# Substitutions in an antibody Fv against ribosomal protein S20

The target is a protein annotated as ribosomal protein S20 from an unclassified Microvirus, and the sequence used here may be only one domain of it.

Target sequence: MRNNIKKTKLNSVNKQKITIFVSQKQKQMIQNNNINHKKLIRAKQLVTQVYKQIIQLQLKGLPTNNTLLTKLNNALRLETHYQKYSLIPKY

The site runs along a helical stretch from Val47 to Lys60, through a loop from Gly61 to Thr64, and onto a helical surface bearing Leu69, Leu72 and Leu76. It mixes greasy side chains with polar groups that can form hydrogen bonds.

The binder is an antibody Fv, made of the variable domains of a heavy chain (HC) and a light chain (LC). Numbering is sequential along each chain.

Starting design: VH: EVQLVESGGGLVQPGGSLRLSCAASGYTNSEGRMNWVRQAPGKGLEWMGWIPLSGGTGIYADSVKGRFTFSLDTSKSTAYLQMNSLRAEDTAVYYCARPGKHPVLSYWGQGTLVTVSS VL: DIQMTQSPSSLSASVGDRVTITCKASQNIFKFLAWYQQKPGKAPKALIYSASNLQSGVPYRFSGSGSGTDFTLTISSLQPEDFATYYCQQMLNNPYTFGQGTKVEIK

Every structure here, and every gain, loss or tie, is a computational estimate rather than a measurement. Each design is built on the best design so far and compared with it.

## 1. LC M91N

If LC M91N is adopted, is it worth keeping? Yes, predicted binding improves, and the substitution is carried forward.

LC Met91, in CDR-L3, hydrogen-bonds to target Gln58 through its backbone, and the smaller, polar Asn does the same. The differences lie elsewhere. HC Arg33 moves its hydrogen bond from the backbone of target Gln58 to that of Leu62, and HC Trp50 leaves target Gly61. LC Phe30 trades target Leu69 for Tyr51, while LC Phe32 gains target Gln58. The benefit may therefore come from how the surrounding loops settle.

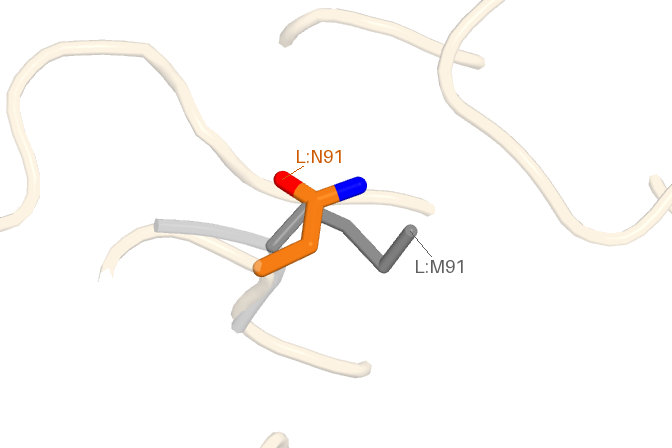
LC M91N, with no target residue near enough to draw; in the close-ups the old side chain is gray, the new one orange and any target residues blue. Dashes in these pictures mark polar contacts in a single prediction; the discussion ignores those that don't recur across predictions.

## 2. HC R33Q

Is it fair to say that HC R33Q outperforms the best design so far? No, its predicted binding is on par, so Arg stays.

HC Arg33, in CDR-H1, lies against target Gly61 and hydrogen-bonds to the Leu62 backbone. The shorter, neutral Gln only grazes target Gln58 and Gly61, and HC Glu31 loses target Lys60. New contacts may compensate: HC Trp50 returns to target Gly61, and the LC Leu92 backbone bonds to target Thr64.

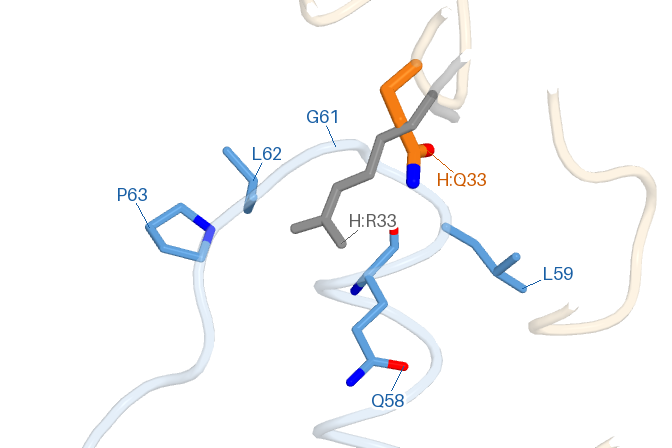
HC R33Q with target Gln58, Leu59, Gly61, Leu62 and Pro63.

## 3. HC G100Y/LC F30Y

Does HC G100Y/LC F30Y compromise binding? It is predicted to strengthen it, and both substitutions are kept.

In CDR-L1, LC Tyr30 rests on the same target residues as Phe did: Tyr51, Leu72, Asn73 and Leu76. It preserves the aromatic ring that suits this largely hydrophobic patch and adds a hydroxyl. In CDR-H3, HC Gly100 brushed target Leu59, whereas Tyr makes no lasting contact. The contacts do not explain the gain, and neither substitution can be credited alone.

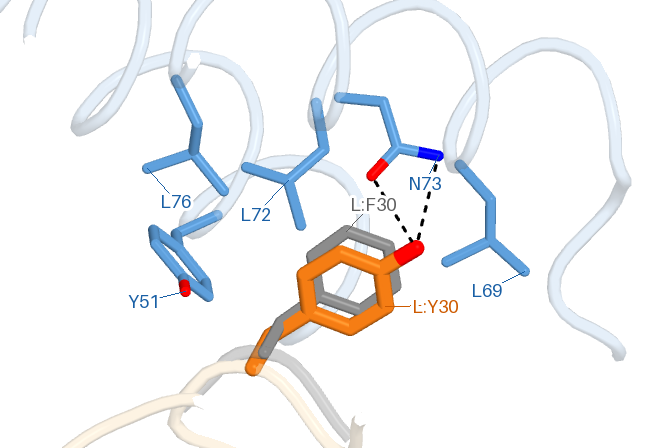
LC F30Y with target Tyr51, Leu69, Leu72, Asn73 and Leu76.

## 4. HC G32S

Would ordering HC G32S give a better binder? No, a worse one is expected, and Gly stays.

HC Gly32, in CDR-H1, makes backbone-to-backbone hydrogen bonds with target Leu59 and Lys60, at the end of the helix. Ser loses them and makes only glancing contact with Leu59. Glycine has no side chain and can adopt backbone angles that other residues resist, so even a small addition probably disturbs this close approach.

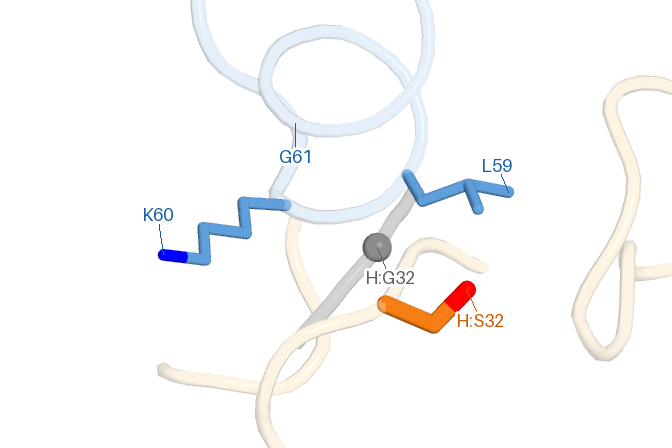
HC G32S with target Leu59, Lys60 and Gly61.

## 5. LC Q55H

Which binds more strongly, LC Q55H or the best design so far? Neither; they look equivalent in the prediction, and Gln is retained.

LC position 55 is in CDR-L2, and neither Gln nor His holds a contact with the target. Exchanging polar residues away from the interface plausibly has little to act on.

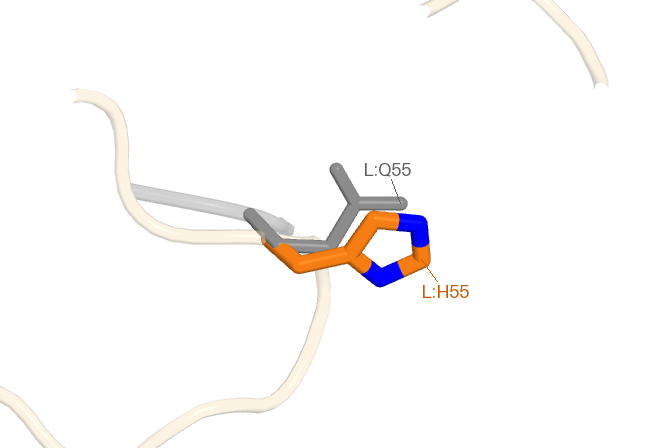
LC Q55H, with no target residue near enough to draw.

## 6. HC G32Y/LC K31Y

Would HC G32Y/LC K31Y be worth adopting? No, predicted binding declines sharply, and the pair is dropped.

Before the change, HC Gly32 bonds to the backbone of target Leu59 and Lys60. LC Lys31, in CDR-L1, lies against target Tyr51 and hydrogen-bonds to it through its own backbone. With both tyrosines, the model cannot place the binder reliably, so there are no new contacts to read. Design 4 makes a bulky ring at HC 32 suspect, but either substitution could contribute.

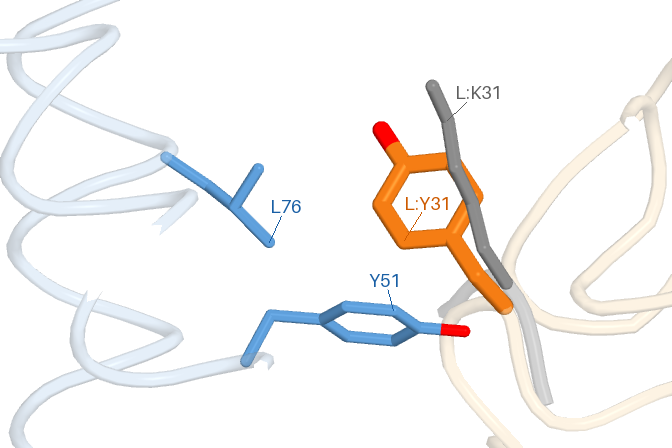
LC K31Y with target Tyr51 and Leu76.

## 7. LC K31L

Can we say that LC K31L beats the best design so far? No, it is predicted to underperform by a wide margin, so Lys remains.

Leu might seem a natural partner for the ring of target Tyr51, which LC Lys31 contacts. Yet this substitution alone leaves no trustworthy binding arrangement. Leu removes a positive charge and replaces a long, flexible chain with a branched one; which difference matters is unresolved.

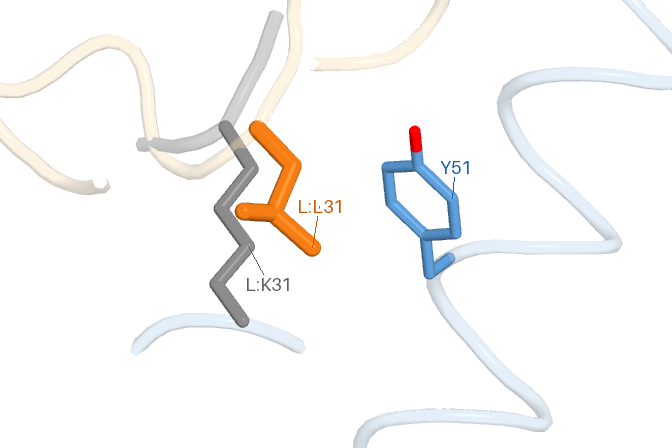
LC K31L with target Tyr51.

## 8. LC Y30R/N93T/N94D

Is binding compromised by LC Y30R/N93T/N94D? Yes, severely in the prediction, and the set is discarded.

LC Tyr30 covers target Tyr51, Leu72, Asn73 and Leu76, while LC Asn93 and Asn94, in CDR-L3, have no stable contacts. The variant's position on the target is too uncertain to interpret. Putting charged Arg where a ring meets leucines is a plausible cause, though this design does not isolate it.

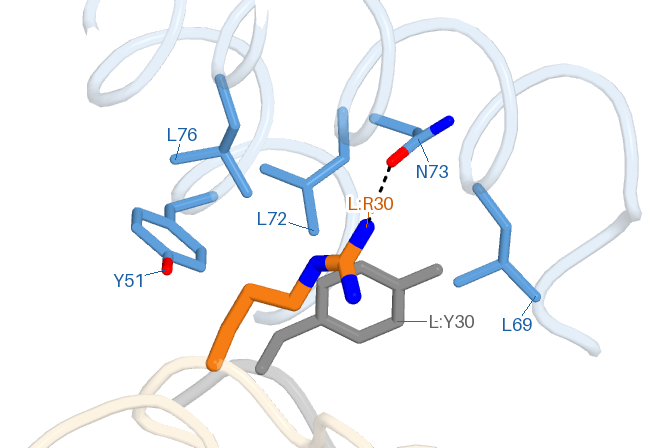
LC Y30R with target Tyr51, Leu69, Leu72, Asn73 and Leu76.

## 9. HC G58A/P99F/LC N93T

Would ordering HC G58A/P99F/LC N93T improve on the binder in hand? Yes, it is predicted to bind better, and all three substitutions go forward.

HC Pro99, in CDR-H3, sits against target Leu59, and Phe keeps that contact with a larger hydrophobic surface. HC 58, in CDR-H2, and LC 93 stay clear of the target before and after. Phe is the most visible candidate for the gain, but the other two could act indirectly through loop shape. The result also shows that LC Thr93, part of design 8, is tolerated in this setting.

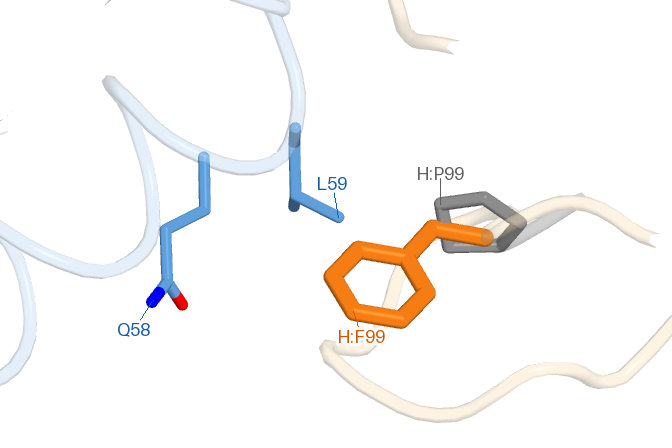
HC P99F with target Gln58 and Leu59.

## 10. LC Q55H

How does LC Q55H rank against the updated best design so far? The two are predicted to bind about equally, so Gln stays.

As in design 5, neither residue engages the target. The substitutions made since then have not given His an evident role.

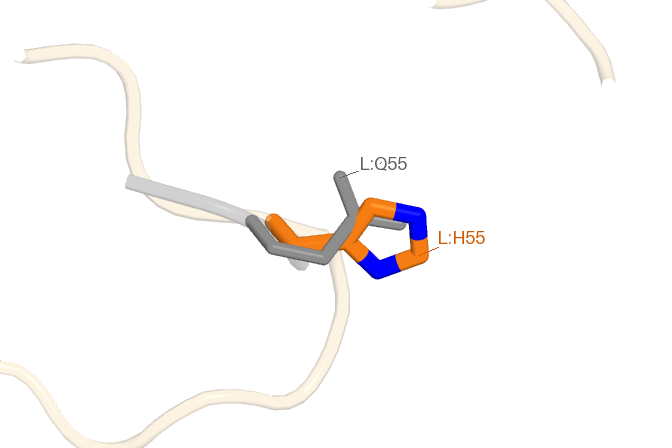
LC Q55H, with no target residue close enough to be shown.

## 11. LC K31L

Is LC K31L worth keeping on the present background? No, computed binding falls steeply, and it is rejected.

This time the contacts can be read. LC Leu31 touches target Tyr51 and Leu76 but lacks the backbone hydrogen bond that Lys made to Tyr51. LC Tyr30 also loses that target residue, while LC Ser50 gains a hydrogen bond to it and LC Phe32 adds target Ile55 and Leu72. Leu seems to rearrange the fit around Tyr51 unfavorably, and the added hydrophobic contacts do not make up for it.

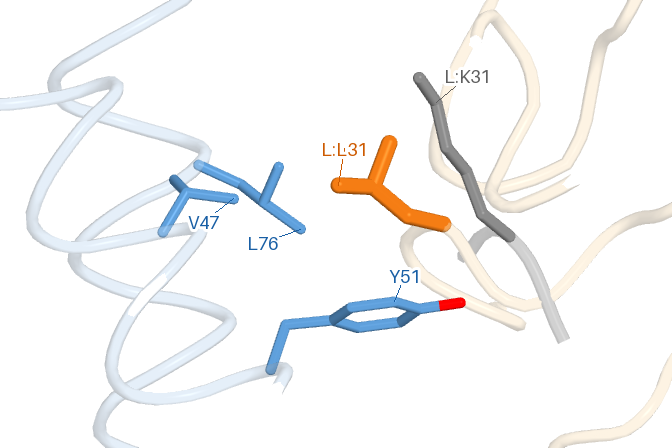
LC K31L with target Val47, Tyr51 and Leu76.

## 12. LC P95L

Does LC P95L outperform the best design so far? It does in the prediction, and Leu is carried forward.

Neither Pro nor Leu at this CDR-L3 position holds a target contact. Removing proline frees the backbone, which may let the binder seat differently. HC Arg33 gains target Gln58, HC Trp50 gains target Pro63, and LC Tyr30 shifts from target Leu72 to Val47.

LC Lys31 loses both its packing and its hydrogen bond with target Tyr51. Those contacts are thus dispensable here, and their loss may not be the whole reason Leu fares badly at LC 31.

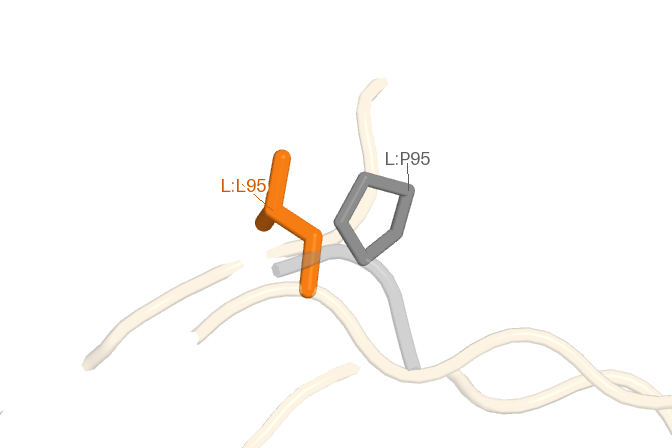
LC P95L, with the old binder laid onto the new pose and no target residue near enough to draw.

## 13. HC G32H

Does HC G32H weaken binding? Yes, the predicted loss is large, and Gly stays.

His rests on target Leu59 and hydrogen-bonds to its backbone, but the backbone-to-backbone pairing of HC Gly32 with Leu59 and Lys60 is gone. HC Trp50 loses target Pro63, and HC Phe99 loses target Gln58. LC Tyr30 moves back from target Val47 to Leu72, and LC Lys31 regains target Tyr51. Ser, His and Tyr (the last with a second substitution) all fare worse at HC 32, suggesting that this fit leaves no room for a side chain.

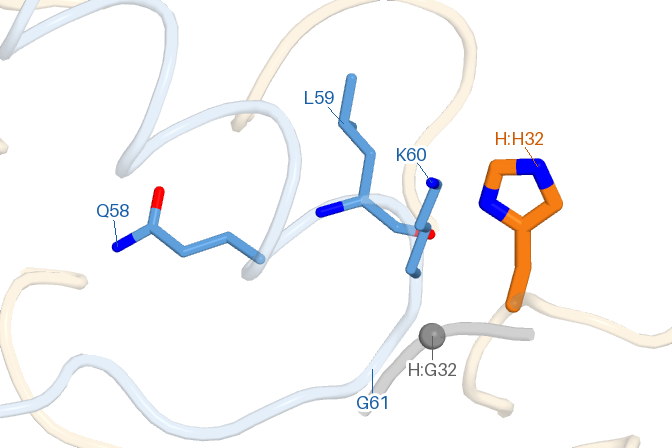
HC G32H with target Gln58, Leu59, Lys60 and Gly61.

## 14. HC S54T/LC N28V

Would ordering HC S54T/LC N28V give a better binder? No, an equivalent one is expected, and neither substitution is kept.

HC Ser54, in CDR-H2, skims target Lys60, and Thr makes no consistent contact. LC 28, in CDR-L1, only brushes target Leu76 as either Asn or Val. LC Tyr30 picks up target Leu72 without evident benefit. Both positions seem too peripheral for these changes to matter much.

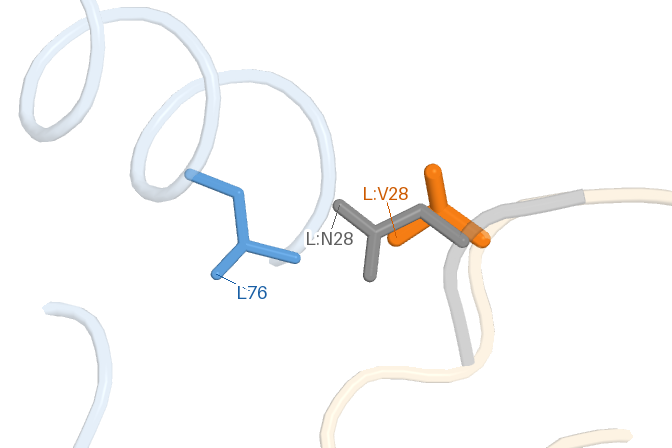
LC N28V with target Leu76.

## 15. LC N94D

Which is the stronger binder, LC N94D or the best design so far? The prediction hardly separates them, so Asn remains.

LC Asn94 now lies against target Pro63 and Thr64 and hydrogen-bonds to the Thr64 backbone. Asp keeps all this and adds a further hydrogen bond to Thr64. LC Asn91 gains one to target Gln58, while HC Trp50 loses target Pro63. The cost of stripping water from a charged group may offset the new bonds. With Thr93 and Asp94 each tolerated in later settings, LC Y30R becomes the likeliest cause of the loss in design 8.

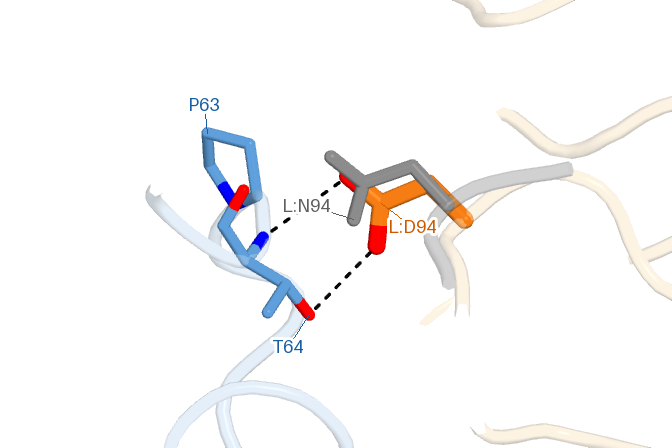
LC N94D with target Pro63 and Thr64.

## 16. HC R33S/LC L92Q

If HC R33S/LC L92Q is adopted, does binding benefit? No, it is predicted to decline, and the pair is set aside.

HC Arg33 lies along target Gln58 and Gly61 and bonds to the Leu62 backbone; short Ser scarcely reaches Gly61. LC Leu92, in CDR-L3, makes hydrophobic contact with target Leu69, whereas polar Gln only grazes Leu69 and Thr64. LC Ser50 loses its hydrogen bond to target Tyr51, and LC Asn94 its packing on target Thr64. LC Tyr30 exchanges target Val47 for Leu72 and Asn73, and HC Trp50 gains target Gly61.

Since Gln at HC 33 was tolerated in design 2, losing Arg need not be the cause. The very short Ser, the loss of Leu, or both could be responsible.

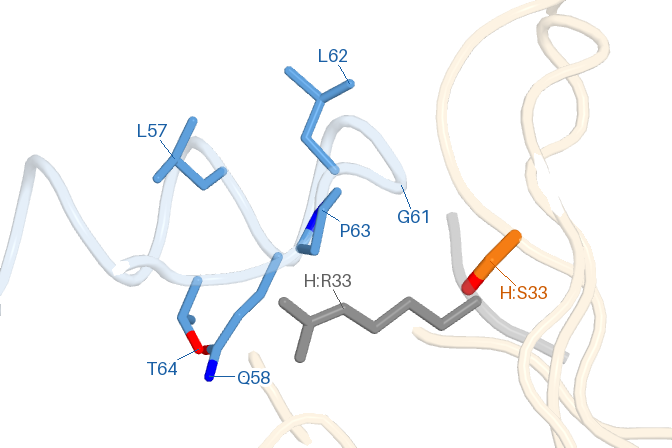
HC R33S with target Leu57, Gln58, Gly61, Leu62, Pro63 and Thr64.

## 17. HC K101F

Is it true that HC K101F outperforms the best design so far? No, predicted binding is about level, and Lys is retained.

At this CDR-H3 position, both Lys and Phe only skim target Leu59. A hydrophobic ring presumably gains little unless it comes close enough to bury surface.

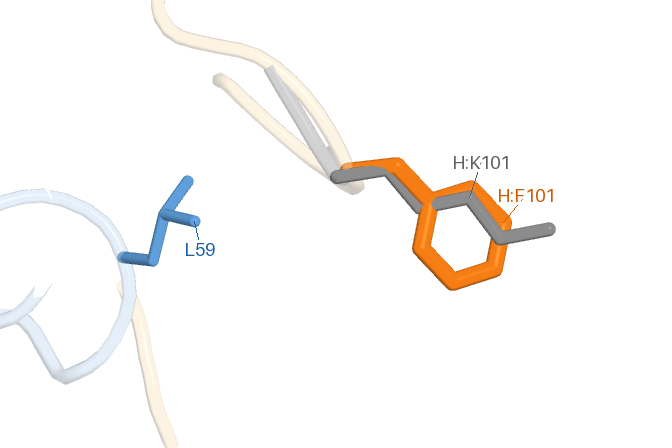
HC K101F with target Leu59.

## 18. HC F99L

Does HC F99L compromise binding? No, predicted binding is essentially intact, though with no gain Phe stays.

HC Phe99 rests on target Gln58 and Leu59, while the smaller Leu makes only slight contact with Gln58. The contacts do not explain why this costs so little. The tie cautions against crediting the aromatic ring with the improvement in design 9.

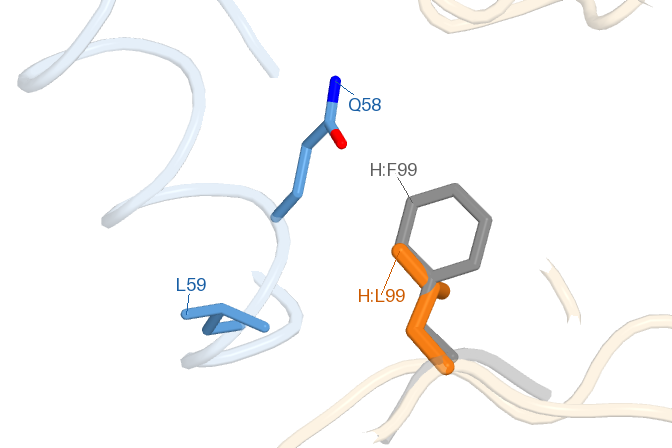
HC F99L with target Gln58 and Leu59.

## The best design overall

Design 12 is the best, carrying HC G58A/P99F/G100Y and LC F30Y/M91N/N93T/P95L. It is predicted to bind far better than the starting design, and its interface is modelled with confidence.

Final design: VH: EVQLVESGGGLVQPGGSLRLSCAASGYTNSEGRMNWVRQAPGKGLEWMGWIPLSGGTAIYADSVKGRFTFSLDTSKSTAYLQMNSLRAEDTAVYYCARFYKHPVLSYWGQGTLVTVSS VL: DIQMTQSPSSLSASVGDRVTITCKASQNIYKFLAWYQQKPGKAPKALIYSASNLQSGVPYRFSGSGSGTDFTLTISSLQPEDFATYYCQQNLTNLYTFGQGTKVEIK

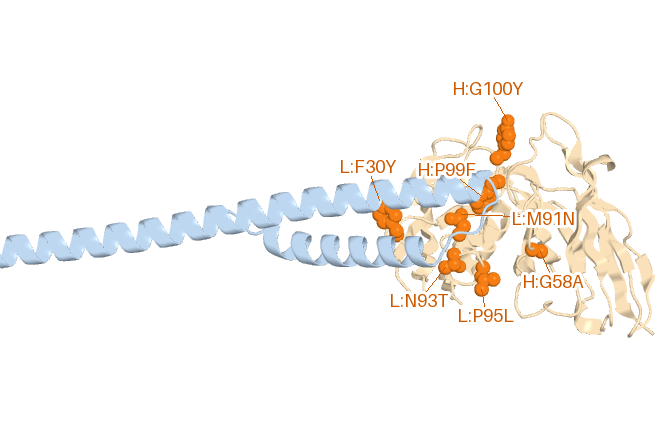
The whole final complex, with the target pale blue, the binder pale orange and the side chains that differ from the start as orange spheres.

## What this target wants from a binder

At the end of the target helix, the predictions favor glycine at HC 32, pairing backbone to backbone with target Leu59 and Lys60. Around it, HC Glu31 meets target Lys60, HC Arg33 reaches target Gln58, Gly61 and Leu62, and HC Phe99 covers target Gln58 and Leu59. These last two positions have some latitude, accepting Gln and Leu respectively.

Along the hydrophobic face, the favored design uses rings. LC Tyr30 lies on target Val47, Tyr51 and Leu76, and LC Phe32 on target Tyr51, Ile54 and Ile55. HC Pro103 adds contact with target Ile55, and LC Ser50 hydrogen-bonds to target Tyr51, though neither they nor LC Phe32 were varied. Lys is favored at LC 31, even without a lasting contact in the final model.

Toward the target loop, the predictions favor Asn at LC 91, whose backbone bonds to target Gln58, and Leu at LC 95, which seems to act indirectly. Asn or Asp at LC 94 suits target Pro63 and Thr64, with HC Trp50 also on Pro63 and hydrophobic LC Leu92 on target Leu69.

The predictions argue against a side chain at HC 32 and against Leu at LC 31. Less certainly, because they came only in combinations, they disfavor Tyr at LC 31, Arg at LC 30, and Ser at HC 33 with Gln at LC 92. Extra hydrogen bonds or hydrophobic groups at the rim bring no predicted gain in themselves.